# Mutations in a minibinder against the histone chaperone Asf1

The target was the eukaryotic histone chaperone Asf1: MSHIRLTQVLIHNNPSSFNSPFIFDISFECVSPIKEDLEWKVIYVGSADNEKNDQVLDSILLGPVAVGQNQFVFEVDPPDANKIPKDDLLGVTVVFLICAYKGEDFIRVGYYVNNDYFEQELKDNPPETPDLSKIQRNVMDDKPVVTGFPIQWN

The starting binder was: NIAPDPREYFKASVRFMFAGDVSEEFVLRVIKYLLRPSGSKLSDEEERAFLERVAEELKEEVKAE

Folding the sequences together gives this model.
Amino acid sequence: MSHIRLTQVLIHNNPSSFNSPFIFDISFECVSPIKEDLEWKVIYVGSADNEKNDQVLDSILLGPVAVGQNQFVFEVDPPDANKIPKDDLLGVTVVFLICAYKGEDFIRVGYYVNNDYFEQELKDNPPETPDLSKIQRNVMDDKPVVTGFPIQWN
Amino acid sequence: NIAPDPREYFKASVRFMFAGDVSEEFVLRVIKYLLRPSGSKLSDEEERAFLERVAEELKEEVKAE
Repeated sequence: MSHIRLTQVLIHNNPSSFNSPFIFDISFECVSPIKEDLEWKVIYVGSADNEKNDQVLDSILLGPVAVGQNQFVFEVDPPDANKIPKDDLLGVTVVFLICAYKGEDFIRVGYYVNNDYFEQELKDNPPETPDLSKIQRNVMDDKPVVTGFPIQWN
Repeated sequence: NIAPDPREYFKASVRFMFAGDVSEEFVLRVIKYLLRPSGSKLSDEEERAFLERVAEELKEEVKAE
């Protein structure tokens, strides 16, 4: 039985440019007291080839956690495009929002993300060197998936 | 907006793959990140086999639609 129940995640300023922050507005209920902080982190998958190339965009500790309803805004820097192969920069990828307690993930939220240029001319003829300020990042926030894992809360 | 259907989410990545938008490796990564618990003791080969089995089941389900 989880002591924490995720109730809502809203993504503000979406879609936005690739180099804009992600802004997660996270609501959850603490249904039983917890003694340690929650860890929240965001992972951007820029390349399918190797998990070592995933980018942890941010990780924070949230606490103390009150019993009842909780809400906070998690503003996260965009991925480092220099660490993404050019062939993988545009198109569909995924971003994960993850909550852990005492080092064990108990909630993972996945969002598909589409990156493409705003301007049709750049869509048709993308520059050799990507122009990040002109790339639209669209998080498909109407269809997230949430998976839960049982963990030890005490 | 927290009302996911995990099966439909995984099938979406398979549909992206069939359309040529993503690779099979991407599908395996999505499955891994969402299903594999922290501290799994599977070897790399065992984990790969598990992910490939899940992906094959999803491919067959999408093809049957």

Every structure and every effect on binding here was computed from a predicted model of the interface, and none was measured.

Step 1. With R to Q at binder position 29 and R to H at 36, predicted recognition of the target was far poorer than for the starting design, the first baseline. R29 had made a salt bridge to target D54 and hydrogen bonds to the backbone of S47 and A48, whereas R36 had bonded to target R108 through its own backbone. The variant could not be placed reliably. I would suspect the lost charge at 29, though the pair was not separated.

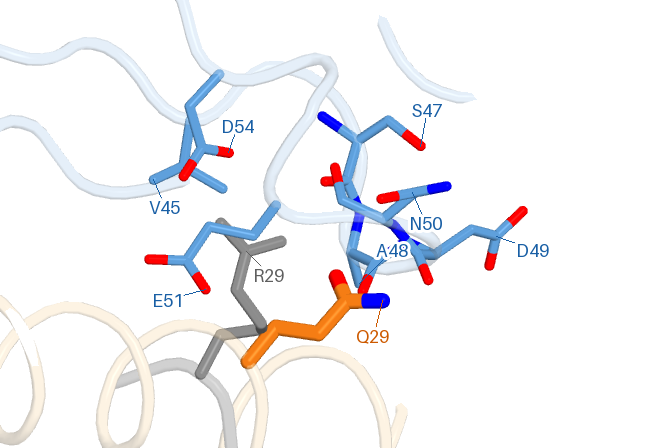
R to Q at 29, overlaid on the baseline pose near target S47, A48, E51 and D54, with the old side chain gray, the new one orange and target residues blue. Here and below, any dashes link polar atoms that lie close in one sampled model; the text counts only contacts that most of the models share.

Step 2. With F to D at position 16 and V to F at 22, the binder's predicted affinity fell. Both original residues had rested on target V92, and F16 also on Y112. The new pose was uncertain, but a carboxylate would suit that hydrophobic patch poorly, and a ring at 22 may have crowded it.

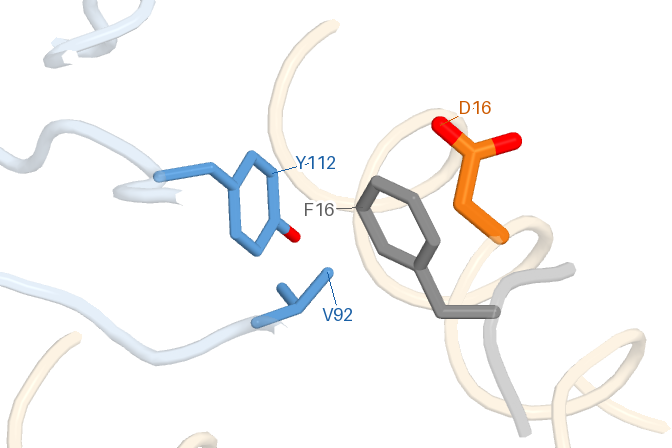
F to D at 16, overlaid on the baseline pose beside target V92 and Y112.

Step 3. Modelled binding after V to E at position 30 was far weaker. V30, in the binder's second helix, had lain against target V94. No dependable pose emerged, and the likely cost was burying a charge on a nonpolar surface.

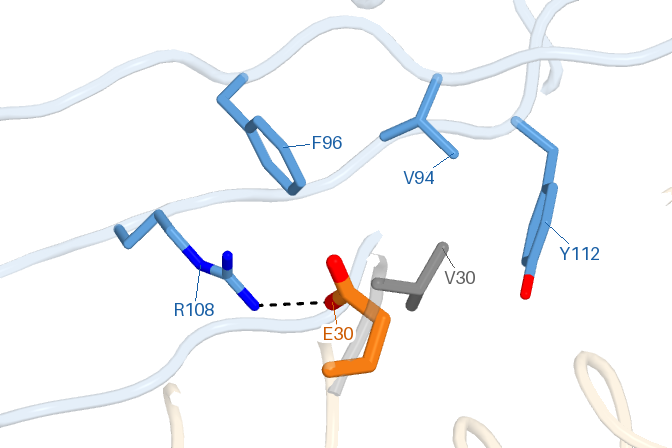
V to E at 30, with target V94, F96, R108 and Y112.

Step 4. In the variant with R to T at position 29 and S to N at 38, computed recognition was far poorer. The loop residue S38 had hydrogen-bonded to the backbone of target D105. The new contacts could not be trusted, but threonine has neither the reach nor the charge to replace arginine's salt bridge to target D54.

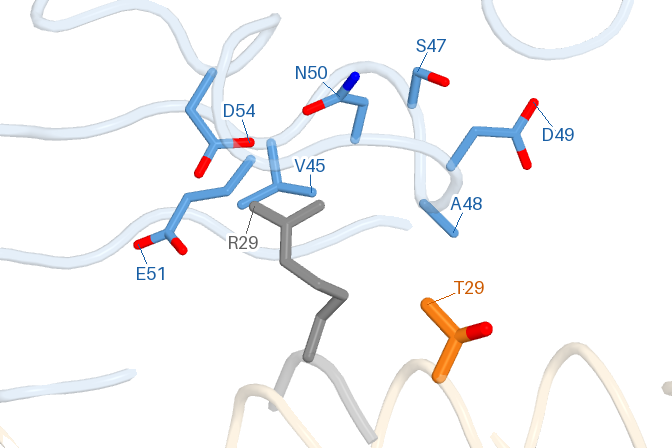
R to T at 29, overlaid on the baseline pose near target S47, A48, E51 and D54.

Step 5. With Y to I at position 9 and P to D at 37, predicted affinity fell steeply. Y9, in the first helix, had covered target G110, Y112, P144 and V145, while P37 had met target F149. The model found no convincing arrangement. Either losing the broad ring or putting an acid beside F149 could have been responsible.

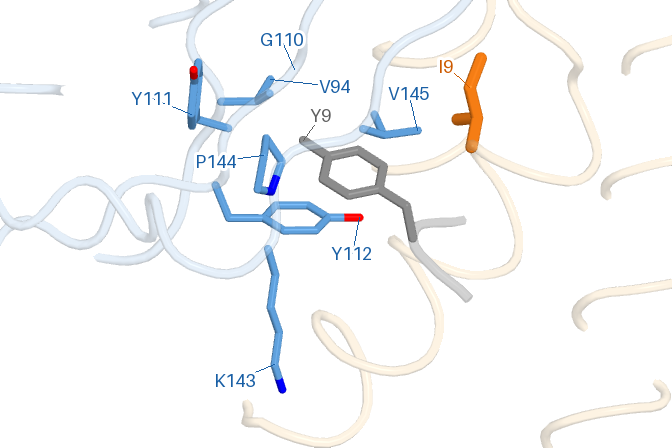
Y to I at 9, overlaid on the baseline pose among target G110, Y112, P144 and V145.

Step 6. Binding after L to N at position 34 was predicted to be weaker. L34 had nestled against target F96, R108 and V145, with its backbone bonded to T147. The variant's placement was uncertain, but a polar amide was presumably a poor substitute in this largely greasy site.

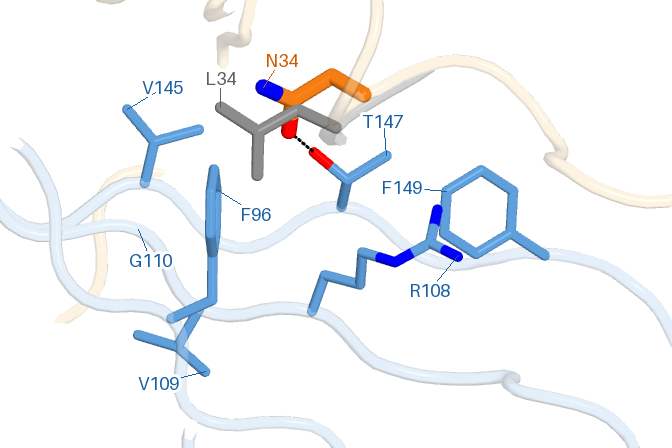
L to N at 34, with target F96, R108, V145 and T147.

Step 7. With F to I at position 16 and V to N at 22, modelled recognition was poorer. No reliable structure showed what became of the contacts with target V92 and Y112. Isoleucine kept position 16 hydrophobic, so the trouble may have been its shorter, branched shape, the polarity at 22, or both.

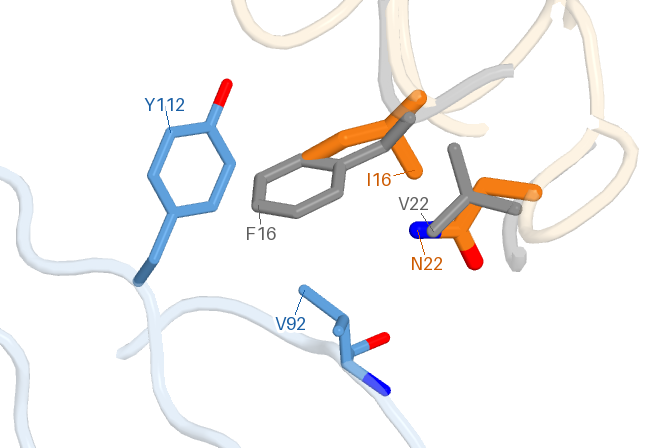
F to I at 16 and V to N at 22, with target V92 and Y112.

Step 8. With S to E at position 38, predicted affinity stayed about where it was. Serine's hydrogen bond to the target D105 backbone gave way to a like charge near that aspartate, and binder Y33 stopped packing against target D54. Both changes look unfavorable, so the contacts do not explain the tolerance. The mutation was not kept.

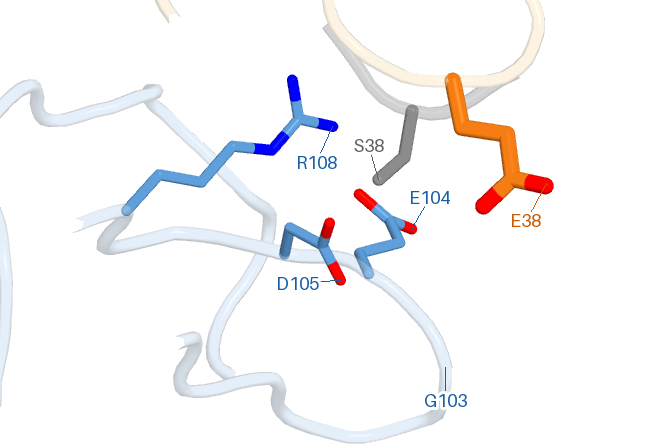
S to E at 38, with target E104, D105 and R108.

Step 9. Computed binding after V to F at position 30 and R to W at 36 was weaker. The variant had no trustworthy pose. Phenylalanine may have been too large where valine had met target V94, although tryptophan could also have disturbed the loop's backbone bond to target R108.

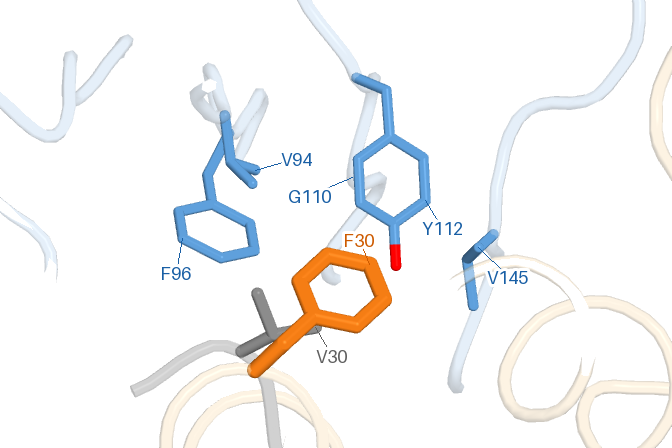
V to F at 30, with target V94, F96 and Y112.

Step 10. In the variant with I to H at position 2 and L to D at 35, predicted recognition was far poorer. I2 had lain along target L6, T7, Q8 and V146, whereas L35 had only grazed target R108 and F149. Both mutations removed aliphatic side chains, and without a credible new pose I could not assign the loss to either.

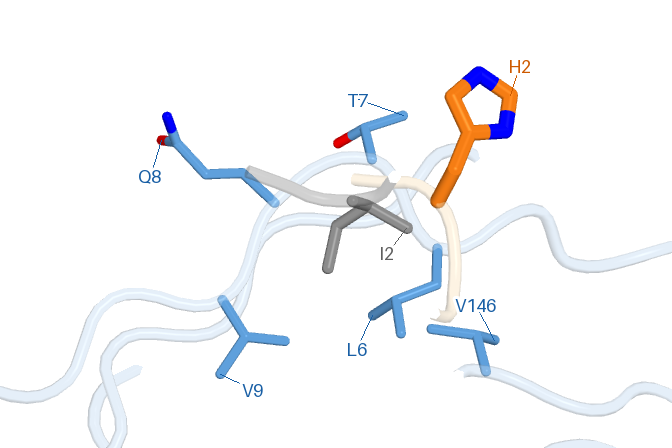
I to H at 2, overlaid on the baseline pose beside target L6, T7, Q8 and V146.

Step 11. With S to D at position 38, modelled affinity fell sharply. The binder could not be positioned with confidence. Aspartate cannot donate a hydrogen bond to the target D105 backbone as serine can, and it brings charge to an acidic stretch. Yet glutamate had been tolerated, so perhaps the shorter side chain was less able to hold its charge clear.

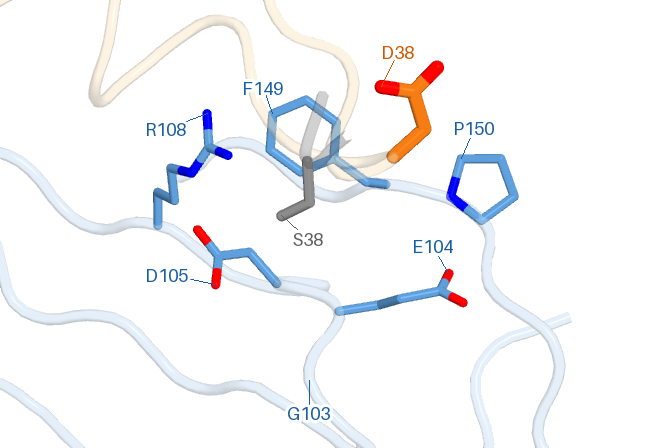
S to D at 38, overlaid on the baseline pose near target E104, D105 and R108.

Step 12. Predicted binding after S to N at position 13 was weaker. S13 had sat against target Y112 and hydrogen-bonded to it through the binder backbone. The new geometry was uncertain, but so close an approach probably left little room for a larger side chain.

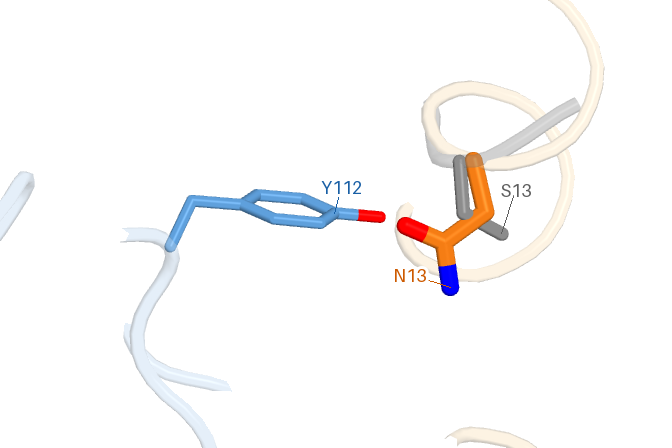
S to N at 13, with target Y112.

Step 13. With I to V at position 2 and S to D at 38, computed recognition was far poorer. There was no reliable pose to show whether valine still reached target L6, T7, Q8 and V146. The aspartate had caused a large loss by itself, so this said little about position 2.

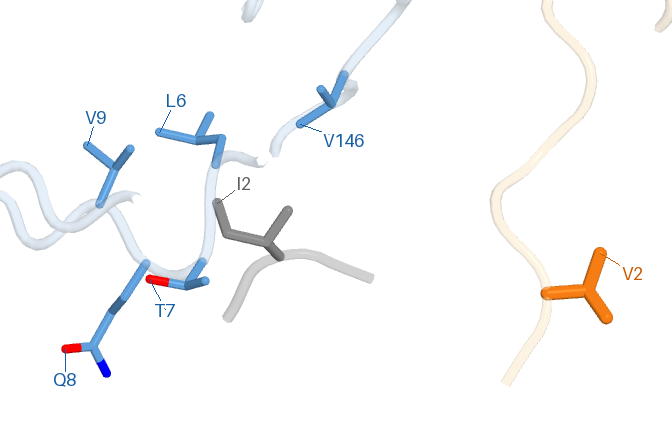
I to V at 2, overlaid on the baseline pose beside target L6, T7, Q8 and V146.

Step 14. With Y to F at position 9, predicted affinity rose greatly. Removing the hydroxyl cost the hydrogen bonds to the backbone of target G110 and Y111. However, the ring kept its packing against G110, Y112, P144 and V145 and added Y111, and the backbone bond to Y112 survived. Elsewhere, binder L34 lost contact with target R108. My reading is that the hydroxyl's bonds had not repaid the cost of stripping away its water, and that the plain ring seated better. This variant became the baseline.

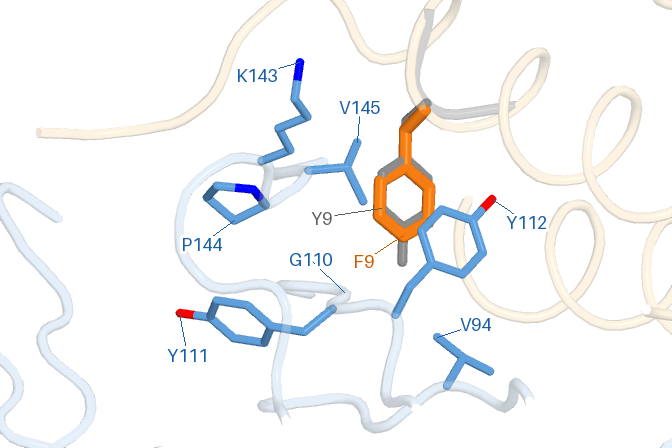
Y to F at 9, with target G110, Y111, Y112, P144 and V145.

Step 15. Modelled binding after P to T at position 6 and D to Q at 21 was stronger. T6 leaned on target V145 as proline had, and Q21 just brushed target V92, where aspartate had made no consistent contact. These small differences do not explain the gain, and neither mutation can be credited alone. Both were carried forward.

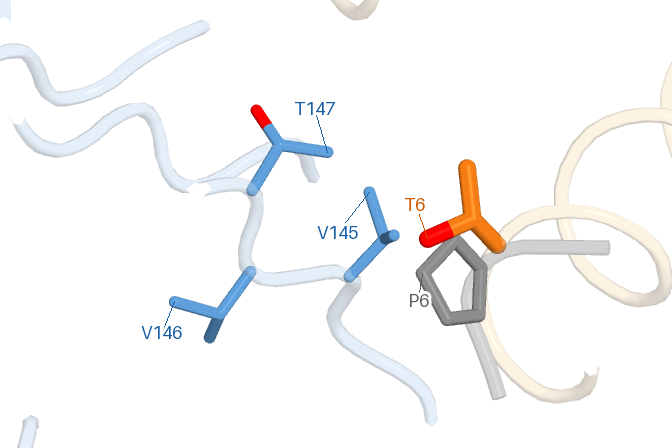
P to T at 6, with target V145, V146 and T147.

Step 16. In the variant with D to G at position 5 and F to H at 16, predicted recognition was poorer. In this baseline F16 touched target V92, Y112 and M140, but histidine kept only V92. Position 5 skimmed target V145 either way, and binder V30 gained contact with target V94. The smaller, more polar ring probably covered its patch less well, though glycine may also have loosened the first helix.

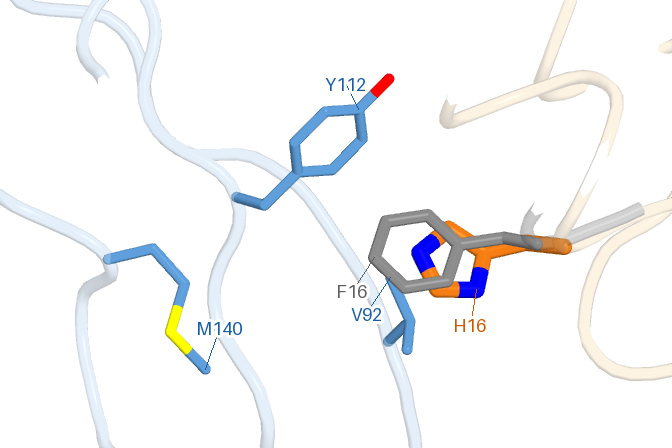
F to H at 16, with target V92, Y112 and M140.

Step 17. With F to M at position 16 and S to N at 38, computed affinity was about unchanged. Methionine held on to target V92 and Y112 but not M140. Asparagine preserved the contact with target E104 and the bond to the D105 backbone, and added packing against D105. Binder E25 picked up target A48, while binder P37 let go of target F149. Gains and losses may have cancelled, and neither mutation was kept.

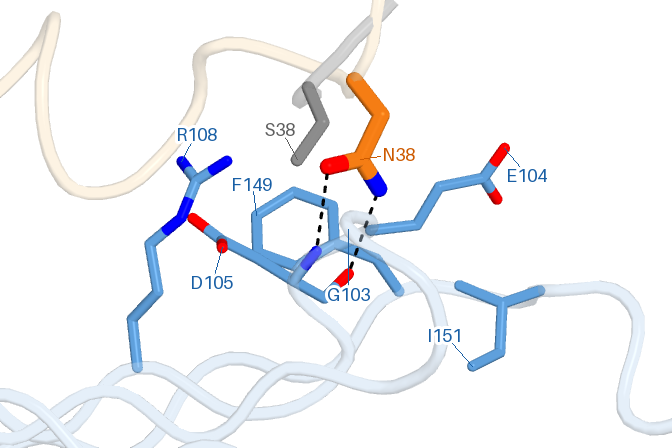
S to N at 38, with target E104, D105 and F149.

Step 18. Binding after S to A at position 13 and R to I at 36 was predicted to be stronger. A13 made the same contacts with target Y112 as serine, I36 kept the backbone bond to target R108, and binder Y33 lost a contact with target V45, so the contacts offer no clear cause. Alanine may have steadied the helix and suited the aromatic neighbor, or removing arginine may have eased repulsion from R108. Both mutations entered the baseline.

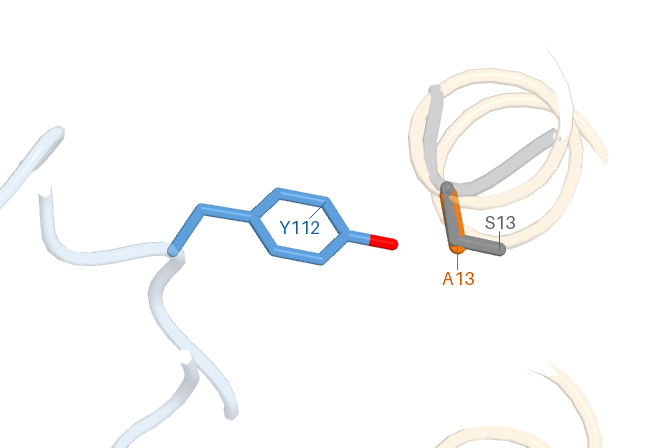
S to A at 13, with target Y112.

The best design came from step 18 and was predicted to bind far better than the start. It carried P to T at 6, Y to F at 9, S to A at 13, D to Q at 21 and R to I at 36.

Its sequence was: NIAPDTREFFKAAVRFMFAGQVSEEFVLRVIKYLLIPSGSKLSDEEERAFLERVAEELKEEVKAE

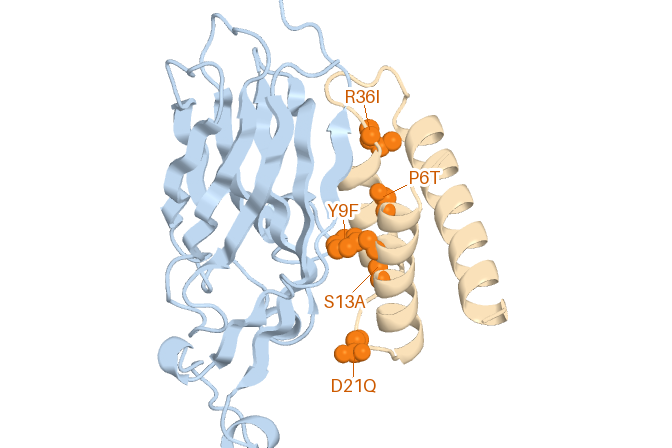
The final complex, with the target pale blue, the binder pale orange and the side chains that differ from the start as orange spheres.

Against Asf1, the predictions favored a hydrophobic center with polar contacts around it. On the binder's first helix, that meant phenylalanine rather than tyrosine at 9, against target G110 to Y112 and V145, and a small residue at 13 beside target Y112. Position 16 appeared to need a large nonpolar side chain, phenylalanine or perhaps methionine, over target V92 and Y112.

On the second helix, the models favored leucine at 34 against target F96 and V145, a compact valine at 30, and arginine at 29 facing target E51 and D54, although that arginine was only mutated in pairs. Binder F26 on target V94 and Y112, binder K32 on target E51, and binder Y33 on target I43, D54 and F96 also carried the interface, but were never varied. In the following loop, position 36 bonded through its backbone and did not need arginine, P37 met target F149, and serine sufficed at 38.

The predictions argued most directly against glutamate at 30, aspartate at 38, and asparagine at 13 or 34. Less certainly, since the mutations came in pairs, they disfavored losing the ring at 9, removing the charge at 29, adding bulk at 30, or making 16 polar.